The binder, a nanobody, covered a patch of the sulfur carrier protein ThiS from Actinomycetota where strands rich in small and aliphatic side chains met loops and a helix bearing arginines, with acidic residues alongside. All structures and binding effects described here came from computation, not from measurement.

Target sequence: MEVRINGDWRTFPDGTTVAGLLEALGTAPRGIAVALDGEVVRRGDWAEVVVPAGARLEILTAVQGG

Starting nanobody, the first parent sequence: QVQLQESGGGLVQAGGSLRLSCAASGSTSGINEMGWYRQAPGKQRELVAVIVLGRTRYADSVKGRFTISRDNAKNTVYLQMDSLRPEDTAVYYCNADDDGPPEKEYWGQGTQVTVSS

Folding the sequences together gives this model.
């Protein structure tokens, strides 16, 4: 499936969770916010929330740069 | 360690407004997610609102009526509750997550909100 992450389209296997997506991107799991279609996915839900095809995902970090 | 202090609860007529506050103190540098949960008698605790780095999510039952915000300088999260209904009656708990290491979750003692018809 395709998902738009911070404005860039990426392809992942169907059924990829938020946690799986973060791991595949190599994103450090601290000091970040993840929003799926404009709504926060709580850290405790990352392993359970499946990213739907065509979704808009935003990954924000408190630390500058990156 | 982190302490959460809630304020602003009370009794209000239906259609009224309340603003809840929750100040975090102590070793707060790792606090990333803050939010509000509520628990009515005989019900499970449910998420009301959460804020992380300026992004929010609300329970469907409160969308358009409640607004969460955070003052990072004061380490304080707010819940503005407008158009209150009797079904909003519950104990409201402040929640904060420190994403570590080690990861820890913190809860306030709860503040009662009672909405009379």
């Amino acid at each position: 499936m395709e998902v738009r992450i911070n404005g860039d389209w990426r392809t992942f296997p169907d059924g990829t969770t938020v946690a799986g997506l973060l791991e595949a991107l190599g994103t450090a799991p601290r000091g970040i916010a993840v929003a799926l279609d404009g709504e926060v996915v709580r850290r405790g839900d990352w392993a359970e929330v499946v990213v739907p095809a065509g979704a808009r995902l935003e990954i924000l970090t408190a630390v500058q740069g990156g | 360690q982190v302490q959460l202090q809630e304020s602003g609860g009370g009794l209000v007529q239906a259609g009224g407004s309340l603003r809840l506050s929750c100040a975090a103190s102590g070793s707060t540098s790792g606090i990333n997610e803050m939010g509000w949960y509520r628990q009515a008698p005989g019900k499970q605790r449910e998420l009301v609102a959460v804020i992380v780095l300026g992004r929010t999510r609300y329970a469907d039952s409160v969308k358009g009526r409640f607004t969460i915000s955070r003052d990072n300088a004061k380490n304080t999260v707010y819940l503005q509750m407008d158009s209150l209904r009797p079904e909003d009656t519950a104990v409201y708990y402040c929640n904060a997550d420190d994403d570590g290491p080690p990861e820890k979750e913190y809860w306030g003692q709860g503040t009662q909100v009672t909405v009379s018809s």

Residues are numbered sequentially along each chain, not by an antibody scheme. Every replacement was in the nanobody, and each mutant was compared with the parent sequence, the best design up to that point.

## Arg55→Trp

In CDR2, Arg55 formed a salt bridge with target Glu58 and lay against target Leu60. With tryptophan there, predicted binding was greatly reduced, and the mutant could not be placed reliably on the target. The bulky double ring may have been too large for the site.

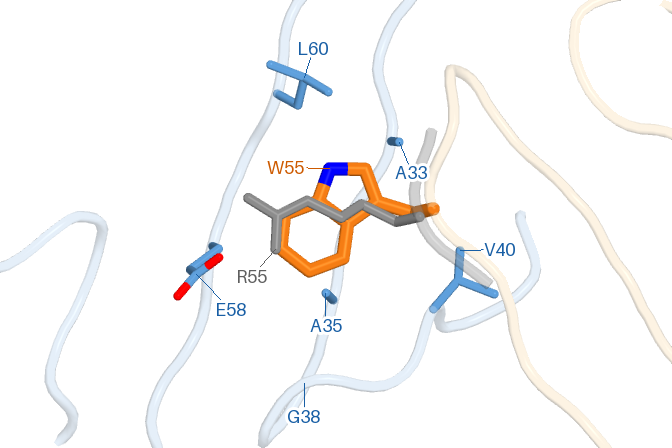
Arg55→Trp near target Val40, Glu58 and Leu60, with the old side chain gray, the new one orange and target residues blue. Here and below, any dashes link polar atoms that lie close in one sampled model; the discussion ignores those that don't recur across predictions.

## Leu53→Gly

Leu53, also in CDR2, nestled among target Ile32, Ala33, Leu60, Thr61 and Ala62. Glycine brought a large predicted loss and left the binding position uncertain. Removing the side chain probably emptied a largely hydrophobic patch and loosened the loop.

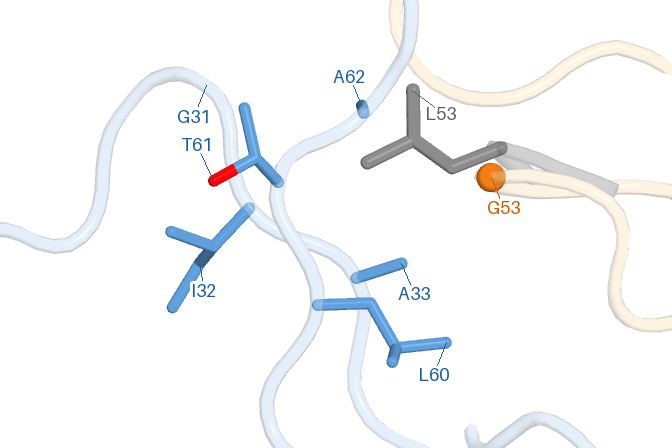
Leu53→Gly beside target Ile32, Ala33, Leu60 and Ala62.

## Arg57→Ser

Arg57 of CDR2 rested on target Glu39 and Val40 and paired with target Asp45. Predicted binding was weaker with serine. Ser57 hydrogen-bonded to Glu39 and the Val40 backbone, but the salt bridge disappeared, as did the backbone hydrogen bond from binder Thr56 to Val40. The new bonds apparently could not make up for a long, positive side chain in these acidic surroundings.

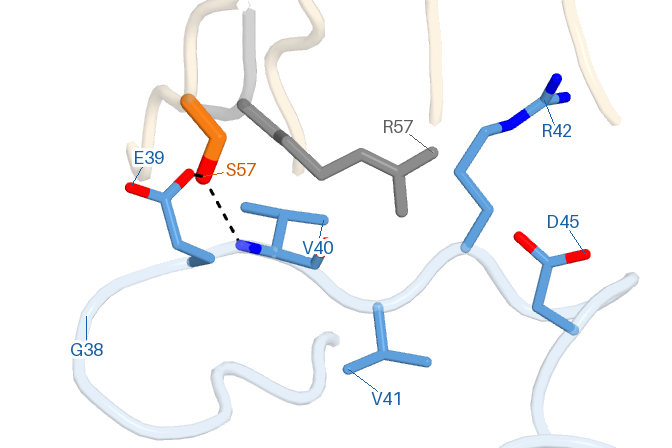
Arg57→Ser with target Glu39, Val40 and Asp45.

## Leu53→Arg

This replacement put a charge where leucine had contacted target Ile32, Ala33 and Leu60 through Ala62. It was predicted to be harmful. Arg53 hydrogen-bonded to the backbone of target Gly31 and still reached Ala33, Leu60 and Ala62, but lost Ile32 and Thr61. A charged tip likely suited this nonpolar patch poorly.

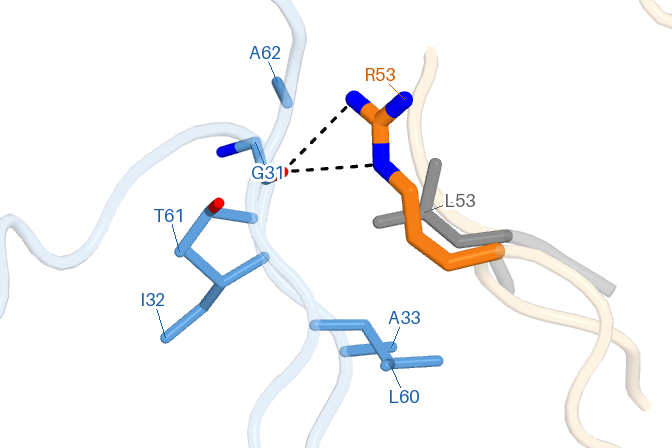
Leu53→Arg among target Gly31, Ala33, Leu60 and Ala62.

## Asp97→Tyr

Asp97 in CDR3 made a salt bridge with target Arg42. Tyrosine left predicted binding essentially unchanged. It leaned on target Arg43 and Gly44 and hydrogen-bonded to the Gly44 backbone, while binder Tyr37 and Leu47 gained packing against Arg42. However, binder Asn32 lost its contacts and binder Asn95 its bond to Arg42, so gains and losses may have cancelled.

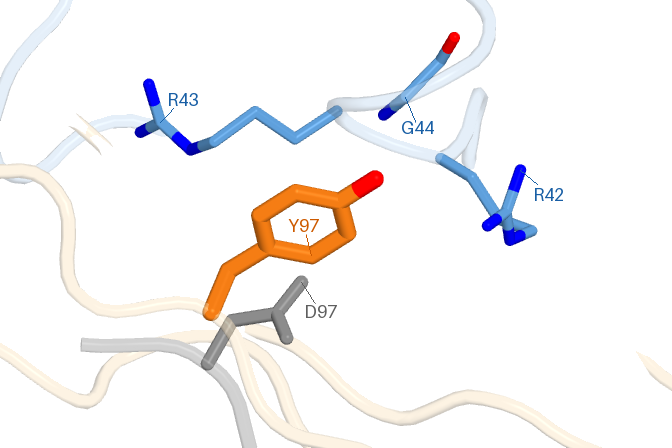
Asp97→Tyr near target Arg42, Arg43 and Gly44.

## Arg55→Phe

Phenylalanine replaced the arginine that bridged to target Glu58 and touched target Leu60. The replacement was predicted to be harmless, though no better. The ring spread over target Ala33, Val34, Ala35, Val40, Glu58 and Leu60, while binder Val50 and Arg57 lost touch with Val40. Hydrophobic contact apparently could substitute for the salt bridge, given a ring smaller than tryptophan's.

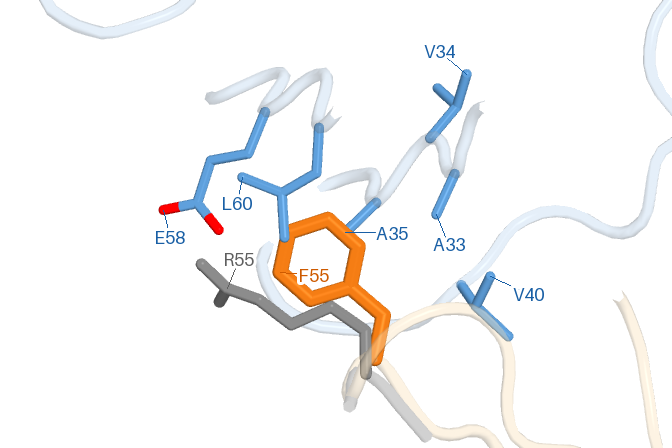
Arg55→Phe against target Ala33, Ala35, Val40, Glu58 and Leu60.

## Asp99→Gly

Asp99 in CDR3 lay against target Arg30 and Arg43, hydrogen-bonding to Arg30 through its own backbone and also to the backbone of target Gly31. Predicted binding fell sharply with glycine, and no dependable arrangement of the complex emerged. The loop had probably lost an acidic anchor between the arginines, besides becoming more flexible.

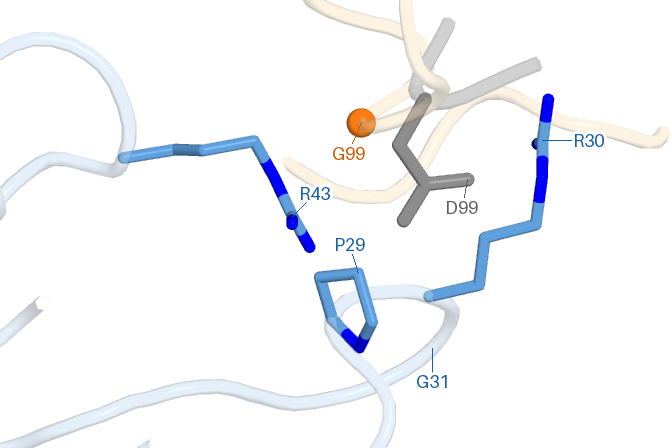
Asp99→Gly near target Arg30, Gly31 and Arg43.

## Asp99→Glu

Here the aspartate that touched target Arg30, Gly31 and Arg43 was lengthened by one carbon. Predicted binding improved, and this mutant became the parent sequence. Glu99 still contacted both arginines and bonded to the Gly31 backbone, and it added a salt bridge with Arg43. The extra reach likely allowed that pairing, outweighing the loss of its backbone bond to Arg30 and of binder Pro101's contact there.

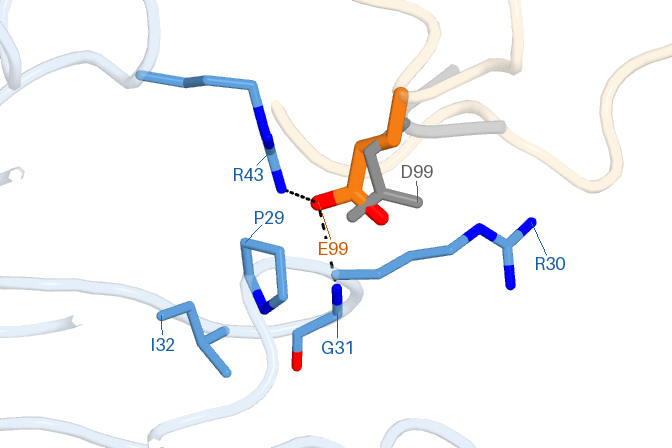
Asp99→Glu with target Arg30, Gly31 and Arg43.

## Glu33→Arg + Arg55→Lys

Glu33 in CDR1 paired with target Arg42 and hydrogen-bonded to the backbone of target Arg43; Arg55 met target Glu58 and Leu60. Together the replacements caused a large predicted loss, with no trustworthy binding geometry. Repulsion between the new arginine and the target's arginines was a plausible cause, but neither replacement was tried alone.

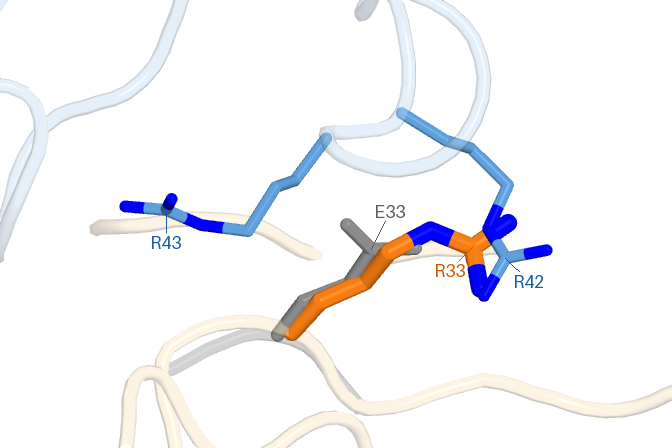
Glu33→Arg near target Arg42 and Arg43, with the mutant laid onto the parent sequence's pose.

## Ser29→Tyr + Glu105→Phe

Ser29 in CDR1 had no lasting target contact, whereas Glu105 in CDR3 formed a salt bridge with target Arg42 in this parent sequence. The mutant's predicted binding was reduced. Tyr29 likewise found no steady partner, and Phe105 settled against target Arg43 and Gly44. Binder Asp97 and Glu103 gained contacts with Arg43, while binder Glu99 stopped packing against it. Losing an acid beside Arg42 may have mattered, although the two effects could not be separated.

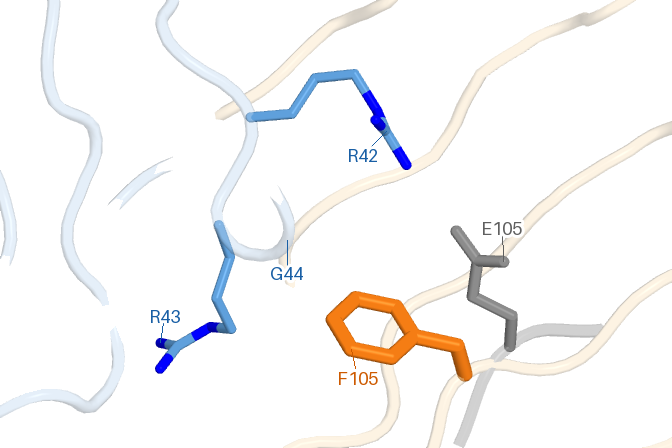
Glu105→Phe beside target Arg42, Arg43 and Gly44.

## Leu53→Met + Arg55→Phe

Leu53 occupied the patch around target Ala33 and Ala62, and Arg55 reached target Glu58 and Leu60. Replacing both made no appreciable difference to predicted binding. Met53 preserved all of leucine's contacts, and Phe55 covered the same surface as before, again with binder Val50 and Arg57 losing target Val40. Flexible, nonpolar methionine seemed an adequate stand-in for leucine.

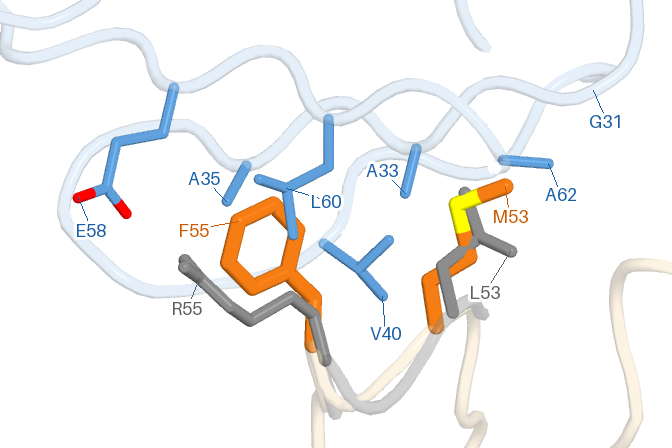
Leu53→Met + Arg55→Phe with target Ala33, Val40, Glu58, Leu60 and Ala62.

## Asp97→Leu

In the parent sequence carrying Glu99, Asp97 no longer held any steady target contact. Leucine gave a predicted gain and was carried forward. It lay against target Arg43, probably using the nonpolar stretch of the arginine side chain. Exchanging an unpaired charge for that contact may have explained the benefit.

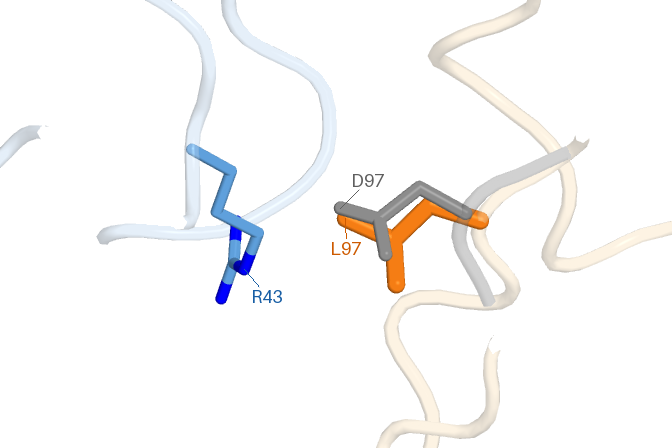
Asp97→Leu next to target Arg43.

## Arg55→Leu + Arg57→Lys

Arg55 still engaged target Glu58 and Leu60, and Arg57 rested on target Glu39 and Val40. Predicted binding was stronger for the double mutant, which became the parent sequence. Leu55 gave up the salt bridge and sat against Val40 and Leu60, while Lys57 only grazed Glu39 and Val40. A compact hydrophobic side chain may have fitted that aliphatic surface well, but the gain belonged to the pair.

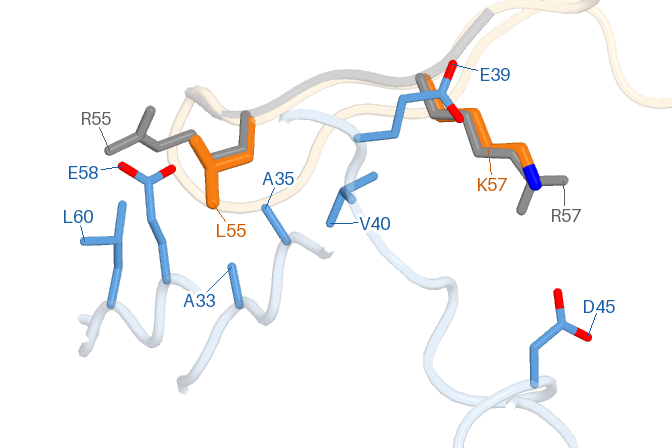
Arg55→Leu + Arg57→Lys near target Glu39, Val40, Glu58 and Leu60.

## Lys57→Leu + Glu99→Asn

Lys57 brushed target Glu39 and Val40; Glu99 contacted target Arg30 and Gly31 and paired with target Arg43. These replacements were predicted to be very harmful, and the nanobody's placement became uncertain. Each removed a charge complementary to the nearby target surface, so either or both could have been responsible.

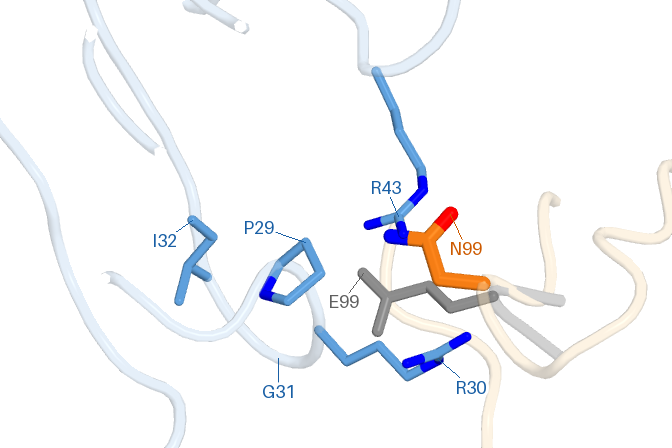
Glu99→Asn near target Arg30, Gly31 and Arg43, with the mutant laid onto the parent sequence's pose.

## Lys57→Val

This time Lys57, with its light touch on target Glu39 and Val40, was replaced alone. A large predicted loss followed, and the complex could not be modelled with confidence. Such slight contacts did not explain the result. Lysine may have contributed longer-range attraction to the target's acids, or branched valine may have disturbed the binder's backbone.

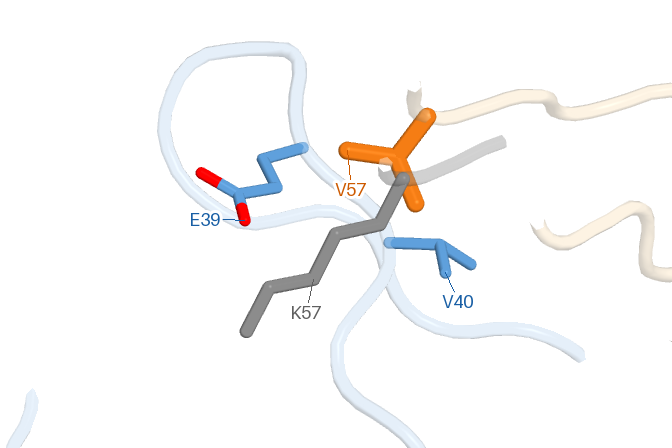
Lys57→Val beside target Glu39 and Val40.

## Asn32→Gly + Leu53→Phe

Asn32 in CDR1 touched target Gly31 and hydrogen-bonded to the backbone of target Ile32, while Leu53 spanned target Ile32, Ala33 and Leu60 through Ala62. Predicted binding was much weaker. Gly32 made no stable contact, and Phe53 gained Gly31 but lost Leu60 and Thr61. Binder Glu105 picked up a salt bridge with target Arg42, while binder Glu99 lost target Arg30. The missing hydrogen bond, a poorly fitting ring or both may have been to blame.

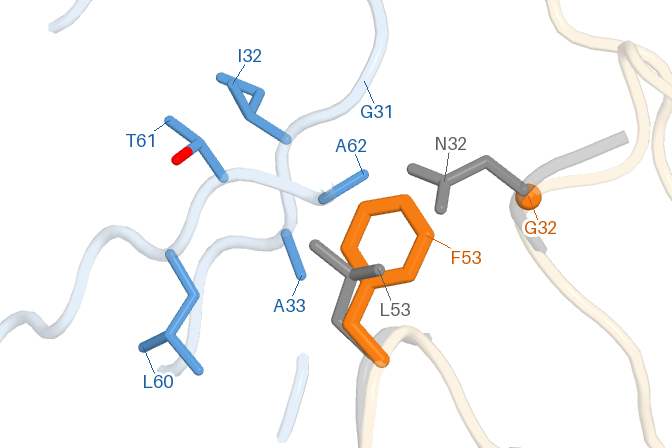
Asn32→Gly + Leu53→Phe with target Gly31, Ile32, Ala33, Leu60 and Ala62.

## The final design

The best design carried Arg55→Leu + Arg57→Lys + Asp97→Leu + Glu99 in place of Asp99. Its predicted binding was greatly improved over the start, although confidence in the modelled interface was only moderate.

Final sequence: QVQLQESGGGLVQAGGSLRLSCAASGSTSGINEMGWYRQAPGKQRELVAVIVLGLTKYADSVKGRFTISRDNAKNTVYLQMDSLRPEDTAVYYCNALDEGPPEKEYWGQGTQVTVSS

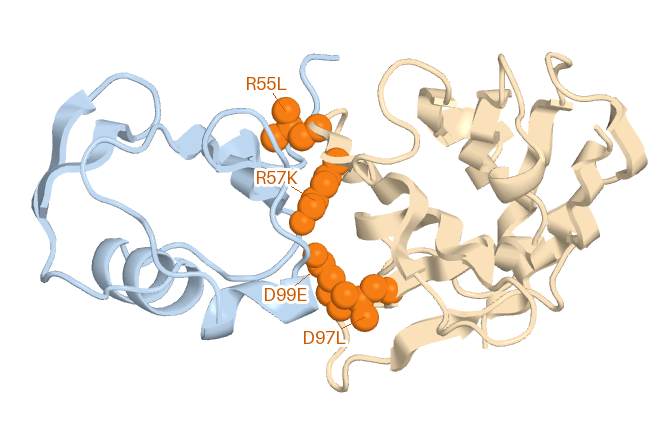
The final complex, with the target pale blue, the binder pale orange and side chains that differ from the start as orange spheres.

## What this target wanted

On the target's strands, the predictions favored medium-sized hydrophobic side chains. Binder position 53 suited leucine, or methionine, against target Ile32, Ala33 and Leu60 through Ala62. Position 55 tolerated arginine or phenylalanine and did best as leucine, in combination with Lys57. Position 57, near target Glu39, favored a long, positive side chain.

Around the target's arginines, the predictions favored glutamate at binder position 99, reaching Arg43, and leucine at 97, lying against it. The final model also retained binder Glu33 and Tyr37 at Arg42, Glu103 at Arg43 and Lys63 at Glu39, plus hydrogen bonds from binder Asn32 and Thr56 to the target backbone.

The predictions argued against glycine at binder positions 53 or 99, arginine at 53, tryptophan at 55, and serine or valine at 57. Reversing the charge at 33, removing the acid at 105, and introducing Gly32, Phe53, Leu57 or Asn99 also looked unfavorable, but only on the evidence of double mutants.